User: How does this nanobody sit on its target, aspartate 1-decarboxylase?

Target sequence: MQRIMLRAKLHRVTVTEADLHYEGSCGIDEDLLDAAGMREFERIELYNVTNGERFDTYIIKAARGSGAISLNGAAARRAQVGDLLIICTYGPMSEEQSAAHKPQVVLVDDANRVKEIRKFPA

Starting nanobody: ELQLVESGGGLVQAGGSLTVSCAASGRTFDIRAMGWSRQAPGKERELVAVIFSRGVIRYADTVKGRFTISRDNAKNTLYLQMNSLKPEDTAMYYCAAITRGHQEFNYWGQGTQVTVSG

A model of the two together, with the target as the first chain:
């Protein structure tokens, strides 16, 4: 049996751009992707702390070190610049994997720079 | 075709100030973000500051509080005001832009040299 488990989370990142008319879905600073172990085109769930919207899209790489969190196309309807988001990836794990699993959580400063990478203790 | 031309580099004493400029011409309506990157001898290029079209500004930790990015939309000119300069700020400073349909910098200027002595 496989369980769908939280793999990684970007905690309370700030939206830097929202544009209905651009292609793509969610641009994420490559430093944040590296810190969270997320990949371009990976499916993400987004939870808007500021307004309560919940939605999903996929990742596009954004300029490293820029602090970019951009919502493009339909996703731009779910947030405004300045909103705080929680961005999560989930994936299947066996019972053995899930029993020992520690999700990776990236905490950021007010400029979306990595402040801490935390694994939950067992 | 978008063109970016930097100016204002030079030699400055440690603790001094300098402003570099970037004139944008051509397809400027497509610009979604502009920024400054720098490259010191023997080091990789570092993004120093970025300003997004909606006005959000971000700085590298190494320059936060000392550098100010600004944009004059009427003149299509990007500025970087650098205060409290240190020898480690010595680098070639490049203006860069992200245009419609892109998430990474896809236009670059030729660079302007900033040298901090002392």
């Amino acid at each position: 049996m496989q369980r769908i488990m939280l793999r990684a989370k970007l905690h309370r990142v700030t939206v830097t751009e929202a544009d209905l008319h651009y292609e793509g879905s969610c641009g994420i600073d490559e430093d944040l992707l590296d810190a969270a172990g997320m990949r371009e085109f990976e499916r993400i769930e987004l939870y808007n702390v500021t307004n309560g919207e919940r939605f999903d899209t996929y990742i596009i790489k954004a300029a490293r070190g820029s602090g970019a969190i951009s919502l493009n196309g339909a996703a731009a309807r779910r947030a405004q610049v300045g909103d705080l988001l929680i961005i999560c990836t989930y994936g299947p794990m066996s019972e053995e994997q899930s029993a020992a699993h520690k999700p990776q959580v990236v905490l950021v400063d007010d400029a979306n720079r990595v402040k801490e990478i935390r694994k939950f203790p067992a | 075709e978008l063109q970016l031309v930097e100016s204002g580099g030079g030699l400055v004493q440690a603790g001094g100030s300098l402003t570099v400029s970037c004139a944008a011409s051509g397809r400027t309506f497509d610009i979604r973000a502009m920024g400054w990157s720098r490259q010191a001898p023997g080091k990789e290029r570092e993004l120093v500051a970025v300003i997004f079209s909606r006005g959000v500004i971000r700085y590298a930790d190494t320059v936060k509080g000392r550098f100010t990015i600004s944009r004059d939309n009427a003149k299509n000119t990007l500025y970087l005001q650098m205060n409290s300069l240190k020898p480690e700020d010595t680098a070639m400073y490049y203006c860069a832009a992200i245009t419609r349909g892109h998430q990474e910098f896809n236009y670059w200027g030729q660079g302007t040299q900033v040298t901090v002595s002392g």

Advisor: All structures and binding outcomes here are computational predictions, and none has been measured. Numbering is sequential along each chain, not by an antibody scheme.

In the binder's CDR2, F52 and V56 rest on target T16, while R54 and R58 hydrogen-bond to the backbones of target A18 and A111. CDR3 runs along target I60, A62 and A63, placing binder E104 near the similarly charged target E30. Binder R32, in CDR1, and R100 meet target Y22. From the framework, L47 touches target G65 and S66, and D61 forms a salt bridge with target R113.

User: What does Q103->F do in the binder?

Advisor: The modelled interface improves. This CDR3 position keeps its backbone bond to target A63 and its packing on I60 and A62, and now reaches target G27 and N72. The ring's broader coverage probably outweighs the lost hydrogen bonds, from glutamine to target S70 and from binder R32 to target Y22. This variant becomes the template, the design that receives further edits.

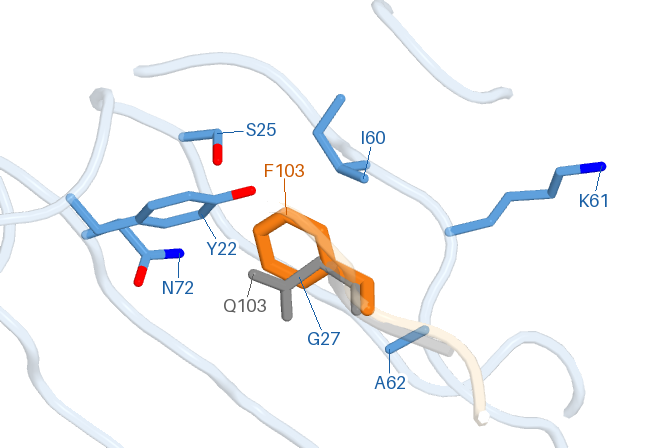
Q103->F near target G27, I60, A62 and N72, with the old side chain gray, the new one orange and target residues blue. Here and below, any dashes link polar atoms that lie close in one sampled model; some don't hold up in repeat predictions, and the text doesn't count them.

User: What about R58->Y + F103->Y?

Advisor: The variant is far less likely to bind, by the model. It has no reliable placement on the target, so the tyrosines' contacts are unknown and neither edit can be singled out.

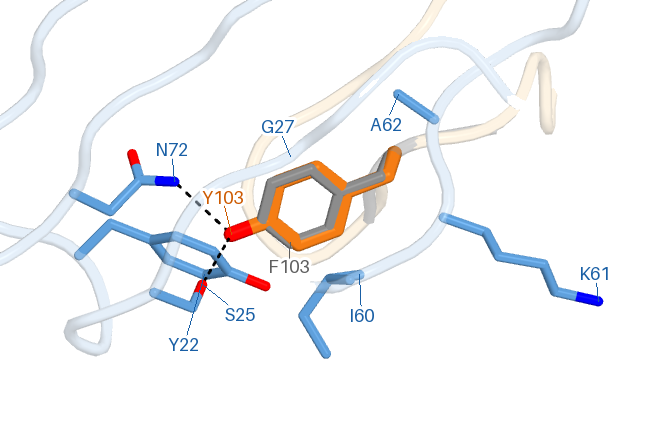
F103->Y, shown with target G27, I60, A62 and N72.

User: And S53->R + E104->Q?

Advisor: Predicted affinity increases greatly, and both edits enter the template. In CDR2, serine only grazes target E17, whereas arginine forms a salt bridge with target D19. In CDR3, glutamine replaces the like-charge approach to target E30 with a hydrogen bond, and also bonds to the backbone of target K61 and touches A62. Both edits plausibly suit an acidic surface, though their shares cannot be separated.

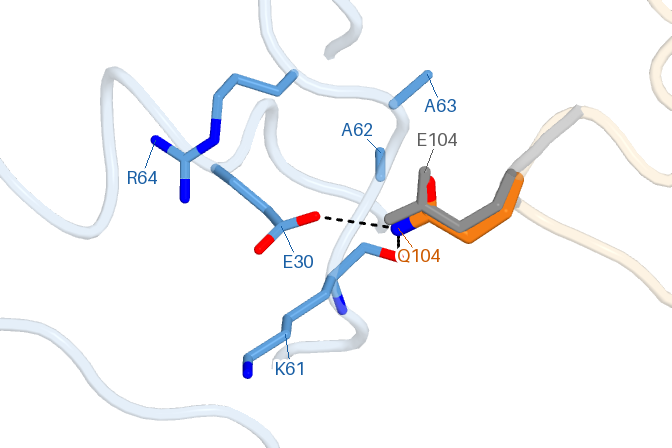
E104->Q beside target E30, K61 and A62.

User: How does R32->T + R58->Y + Y59->F fare?

Advisor: The modelled interface deteriorates sharply. In this template, binder R32 makes a salt bridge with target E17 and hydrogen bonds to S70 and N72; threonine merely touches E17. In CDR2, Y58 covers more surface but loses the bond to target A111. Those polar losses may outweigh the gains, which include a backbone bond from binder F59 to target R113.

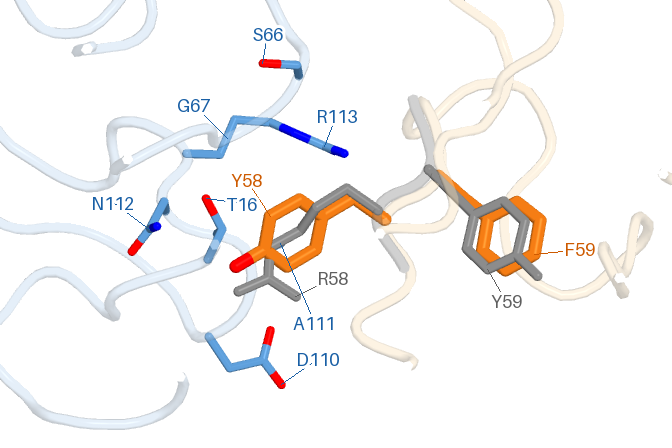
R58->Y + Y59->F with target T16, S66, A111 and R113.

User: What happens with R32->K + R53->K + R100->G?

Advisor: Together they are expected to help, and the template takes all three. Binder R53 and R100 give up their salt bridges to target D19, and K32 takes over that partner, leaving target E17, S70 and N72. The K53 backbone bonds to target E17, while G100 only brushes target Y22. Binder D30 gains a hydrogen bond to Y22, and the G101 backbone gains one to target N72. Fewer bulky cations may let the loops settle better.

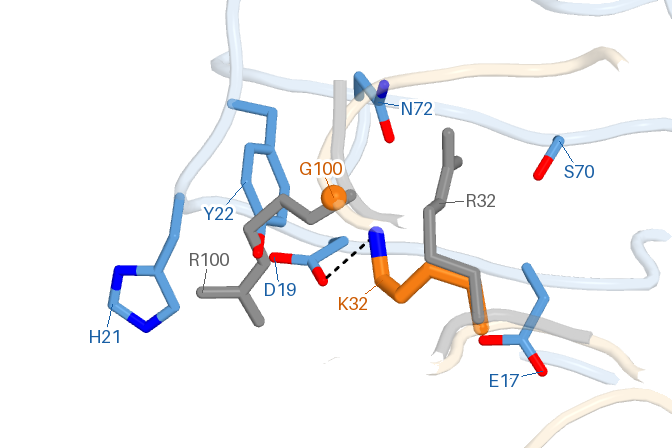
R32->K + R100->G near target E17, D19, Y22 and N72.

User: And F52->Y + V56->T + R58->Y, all in CDR2?

Advisor: Predicted affinity decreases. Binder Y52 gains a bond to the backbone of target S66 but leaves A68, T56 loses valine's packing on target T16, and Y58 again lacks the bond to target A111. Binder K32 also loses its salt bridge. Any of these losses could contribute.

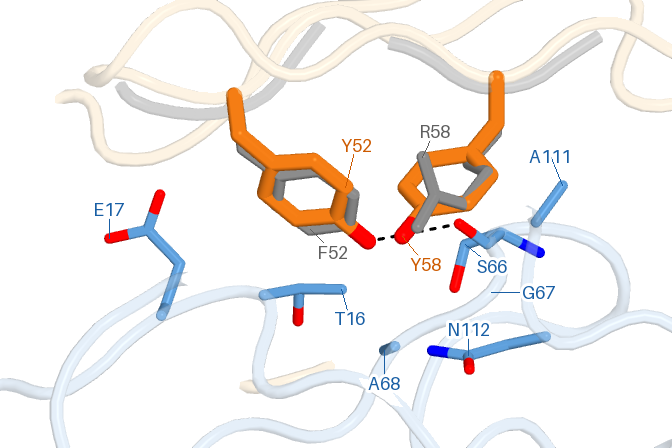
R58->Y + F52->Y with target T16, S66, A68 and A111.

User: What of V50->P + R54->L + G101->N?

Advisor: This set is expected to hurt badly. Leucine keeps arginine's contact with target V81 but loses its hydrogen bonds to E17 and A18. Binder N101 trades a bond to target N72 for one to E23, and R58 loses its bond to target A111. Proline still touches target S66, though it may strain the binder's strand.

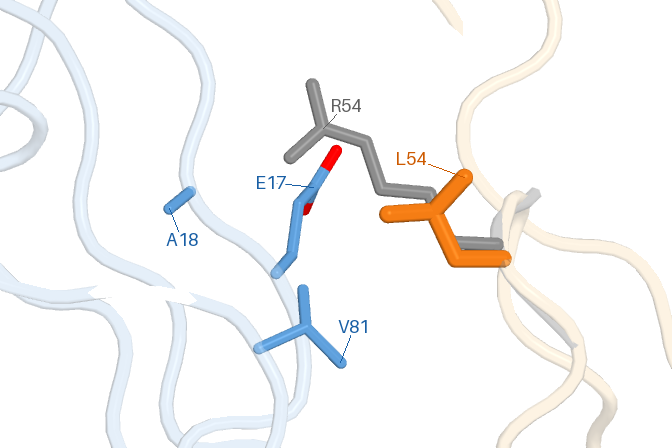
R54->L beside target E17, A18 and V81.

User: What does R54->V do alone?

Advisor: The modelled interface deteriorates. Valine retains target V81 but loses E17 and the A18 backbone, while binder R58 shifts to other bonding partners. Arginine probably suits position 54 because its long stem packs while its polar tip reaches a backbone acceptor.

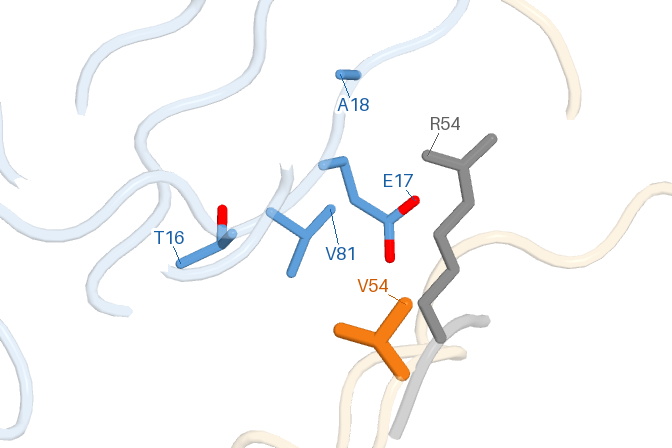
R54->V with target T16, E17, A18 and V81.

User: How about R54->N + G100->L?

Advisor: By the model, this variant is less likely to bind. Asparagine bonds to the backbone of target T16 in place of E17 and A18. Leucine lies against target Y22, but binder D30, K32 and Y59 lose polar contacts. The new interactions apparently fail to repay the old.

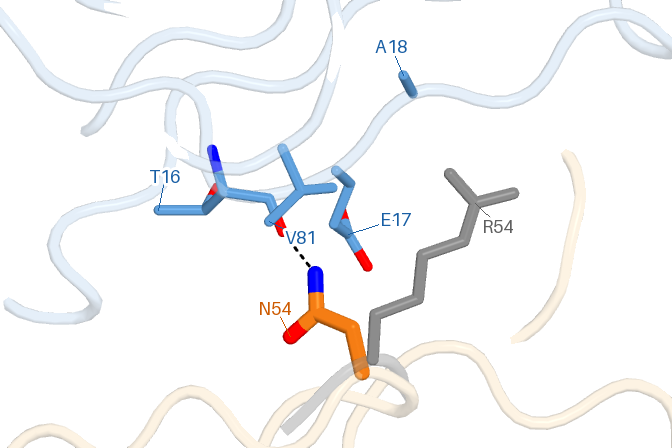
R54->N near target T16, E17, A18 and V81.

User: And R54->E + G101->V + F103->S?

Advisor: Predicted affinity decreases. Glutamate brings negative charge close to target E17 and loses the A18 bond. Valine touches target Y22 without glycine's bond to N72. Serine keeps the backbone bond to target A63 but lacks the ring's reach to G27, S70 and N72. Repulsion and reduced packing are both plausible costs.

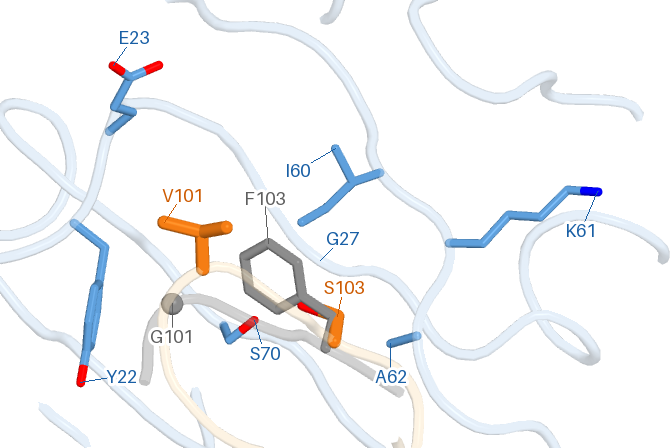
F103->S + G101->V with target Y22, G27, I60 and A62.

User: What does G101->E do by itself?

Advisor: Predicted affinity is essentially unchanged, and the template keeps glycine. Glutamate rests on target Y22 and gives up the backbone bond to N72. Binder D30 loses its bond to Y22, and K32 exchanges its salt bridge for a hydrogen bond to target N72. This polar network seems able to rearrange at little cost.

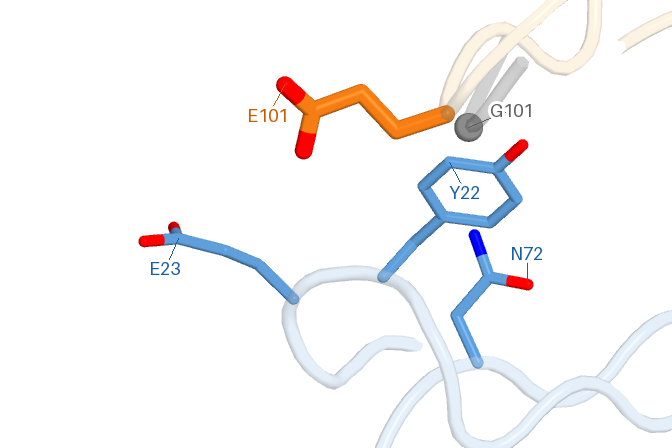
G101->E near target Y22, E23 and N72.

User: How does R54->K + F105->Y compare?

Advisor: The pair is expected to hurt. Lysine keeps the charge and the backbone bond to target E17, but loses packing on E17 and the bond to A18. Either ring at CDR3 position 105 touches target A63. This suggests that charge alone is insufficient at 54, although the added hydroxyl at 105 could also matter.

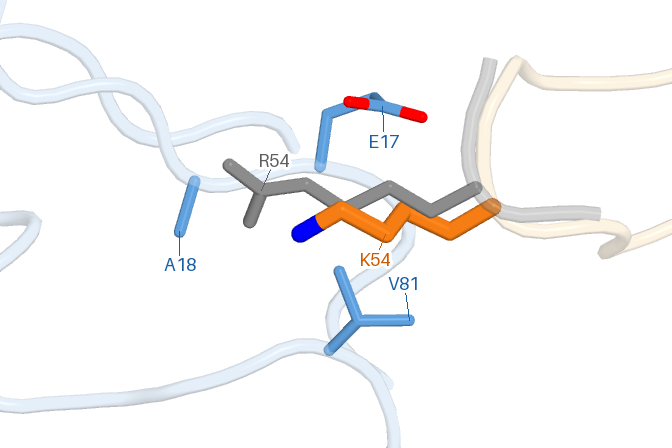
R54->K beside target E17, A18 and V81.

User: What about K32->E + G101->H?

Advisor: The modelled interface deteriorates greatly. Binder E32 bonds to target Y22, but replaces a salt bridge with negative charge near target E17 and D19. Histidine touches target Y22 and loses the N72 bond. Since G101->E tolerates that same exchange, the charge reversal at 32 is the likelier cause.

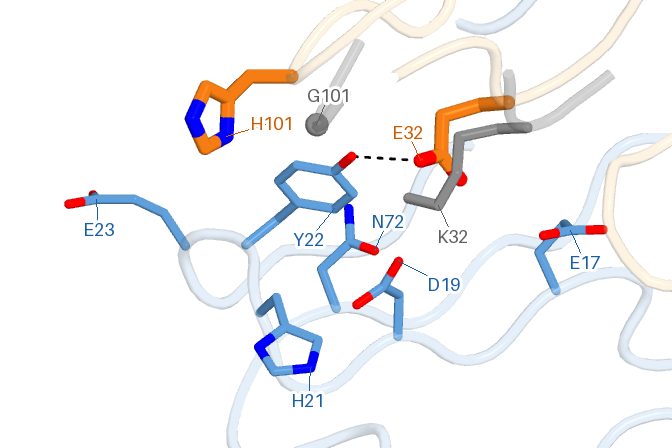
K32->E + G101->H with target E17, D19, Y22 and N72.

User: And R58->K + G100->A + Q104->L?

Advisor: Binding becomes much less likely, by the model. The edits remove side chains that bond to target A111, E30 and K61 in the template, but the predicted complex is too uncertain for its contacts to explain the result.

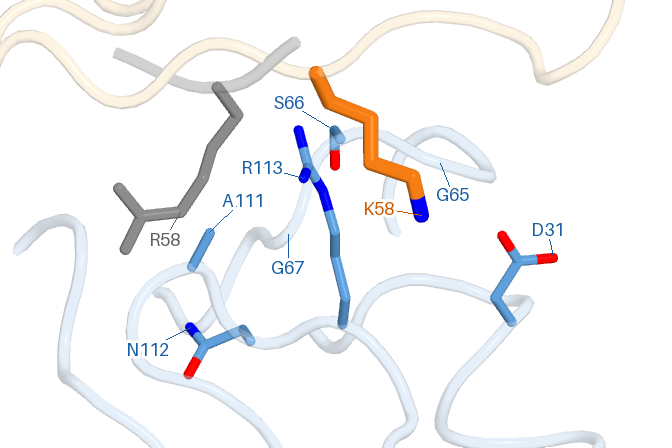
R58->K, shown with target S66, A111 and R113.

User: What comes of K32->R + G100->Y + F103->V?

Advisor: Predicted affinity decreases steeply. Arginine keeps the salt bridge to target D19 and adds bonds to S70 and N72, while tyrosine spreads over target D19, H21 and Y22. Valine, however, loses the ring's contacts with target G27, S70 and N72. Lost packing at 103 or a less flexible CDR3 may outweigh the added contacts.

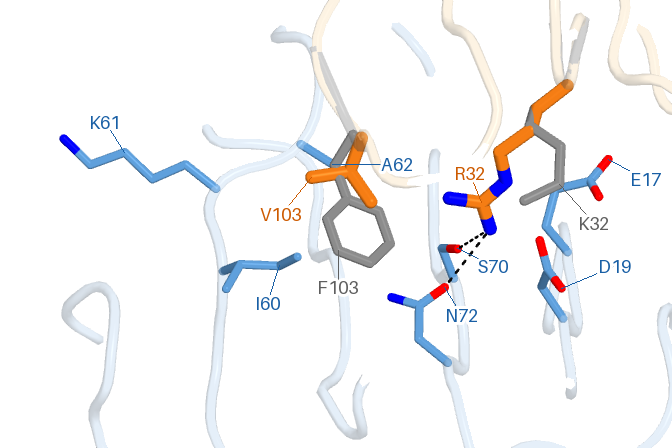
F103->V + K32->R near target D19, I60, S70 and N72.

User: How about D30->L + K32->H + R58->L?

Advisor: These are expected to hurt severely. They replace the binder's polar partners for target Y22, D19 and A111. No dependable binding arrangement emerges, so what the new side chains do is unclear.

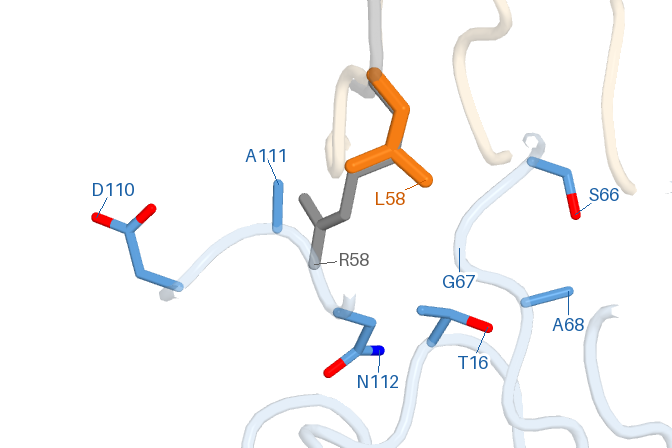
R58->L, shown with target T16, S66 and A111.

User: What does Q104->T do?

Advisor: The variant is less likely to bind, by the model. Threonine still touches target A62 but loses the hydrogen bonds to target E30 and the K61 backbone. It is neutral and polar like glutamine, so the likely problem is its shorter reach.

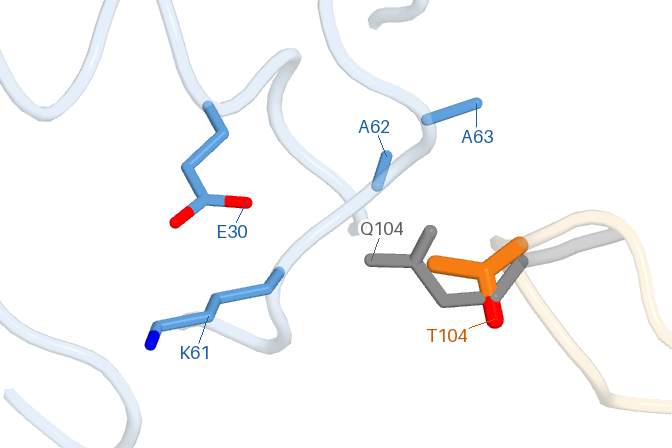
Q104->T beside target E30, K61 and A62.

User: And D30->L + K32->Y + G100->V?

Advisor: There is a large decrease in predicted affinity. Leucine loses the bond to target Y22 and finds no lasting partner, and tyrosine rests on target E17 without lysine's salt bridge to D19. Valine touches Y22, while binder G101 loses its bond to target N72. The polar network may suffer here because no new bonds replace the old.

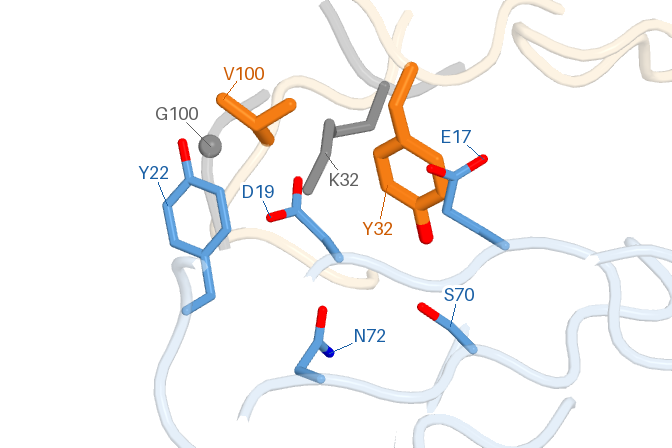
K32->Y + G100->V with target E17, D19, Y22 and N72.

User: What happens with R58->K + Q104->L?

Advisor: The modelled interface deteriorates markedly. Lysine keeps target S66 but loses A111. Leucine keeps target A62, but its side chain cannot hydrogen-bond to E30 or K61. Binder Y59 also loses its backbone bond to target R113. Loosening CDR2 and CDR3 together probably accounts for the size of the drop.

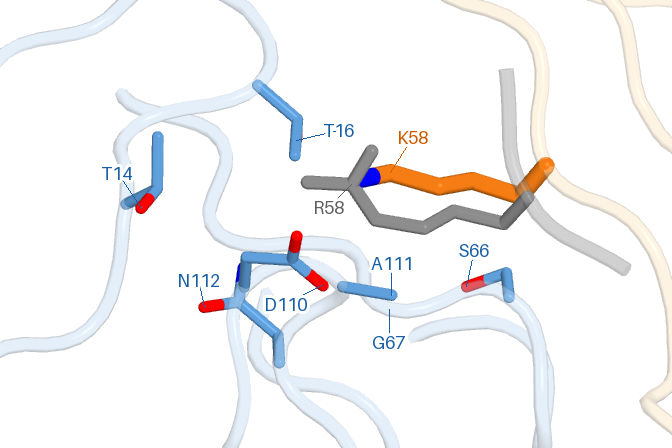
R58->K near target T16, S66 and A111.

User: Which design ranks best overall?

Advisor: The template carrying R32->K + S53->K + R100->G + Q103->F + E104->Q relative to the start. Its interface is confidently modelled, and its predicted affinity is far higher than the starting design's.

Its sequence: ELQLVESGGGLVQAGGSLTVSCAASGRTFDIKAMGWSRQAPGKERELVAVIFKRGVIRYADTVKGRFTISRDNAKNTLYLQMNSLKPEDTAMYYCAAITGGHFQFNYWGQGTQVTVSG

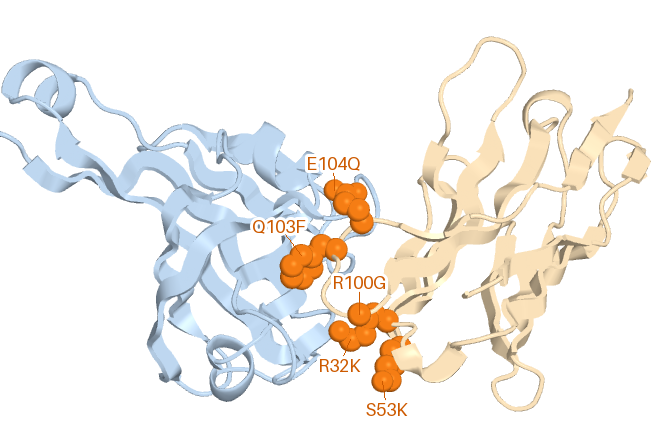
The whole final complex, with the target pale blue, the binder pale orange and side chains that differ from the start as orange spheres.

User: What does this target want from a binder?

Advisor: Single edits give the clearest guidance. The predictions favor phenylalanine at binder position 103, covering the patch around target I60 and A62; a long, neutral amide at 104, reaching target E30 and K61; and arginine at 54, spanning target E17, A18 and V81.

Less directly, combined edits favor arginine at binder position 58 for the backbone of target A111, a positive side chain at 32 facing target E17 and D19, and glycine at 100. Binder F52, V56 and F105 supply the surrounding packing, and position 101 tolerates glutamate.

The predictions argue against acidic side chains facing target E17, D19 or E30, small residues at 103, and shorter or nonpolar replacements at 54, 58 and 104. Touching more of the target does not by itself improve the modelled interface.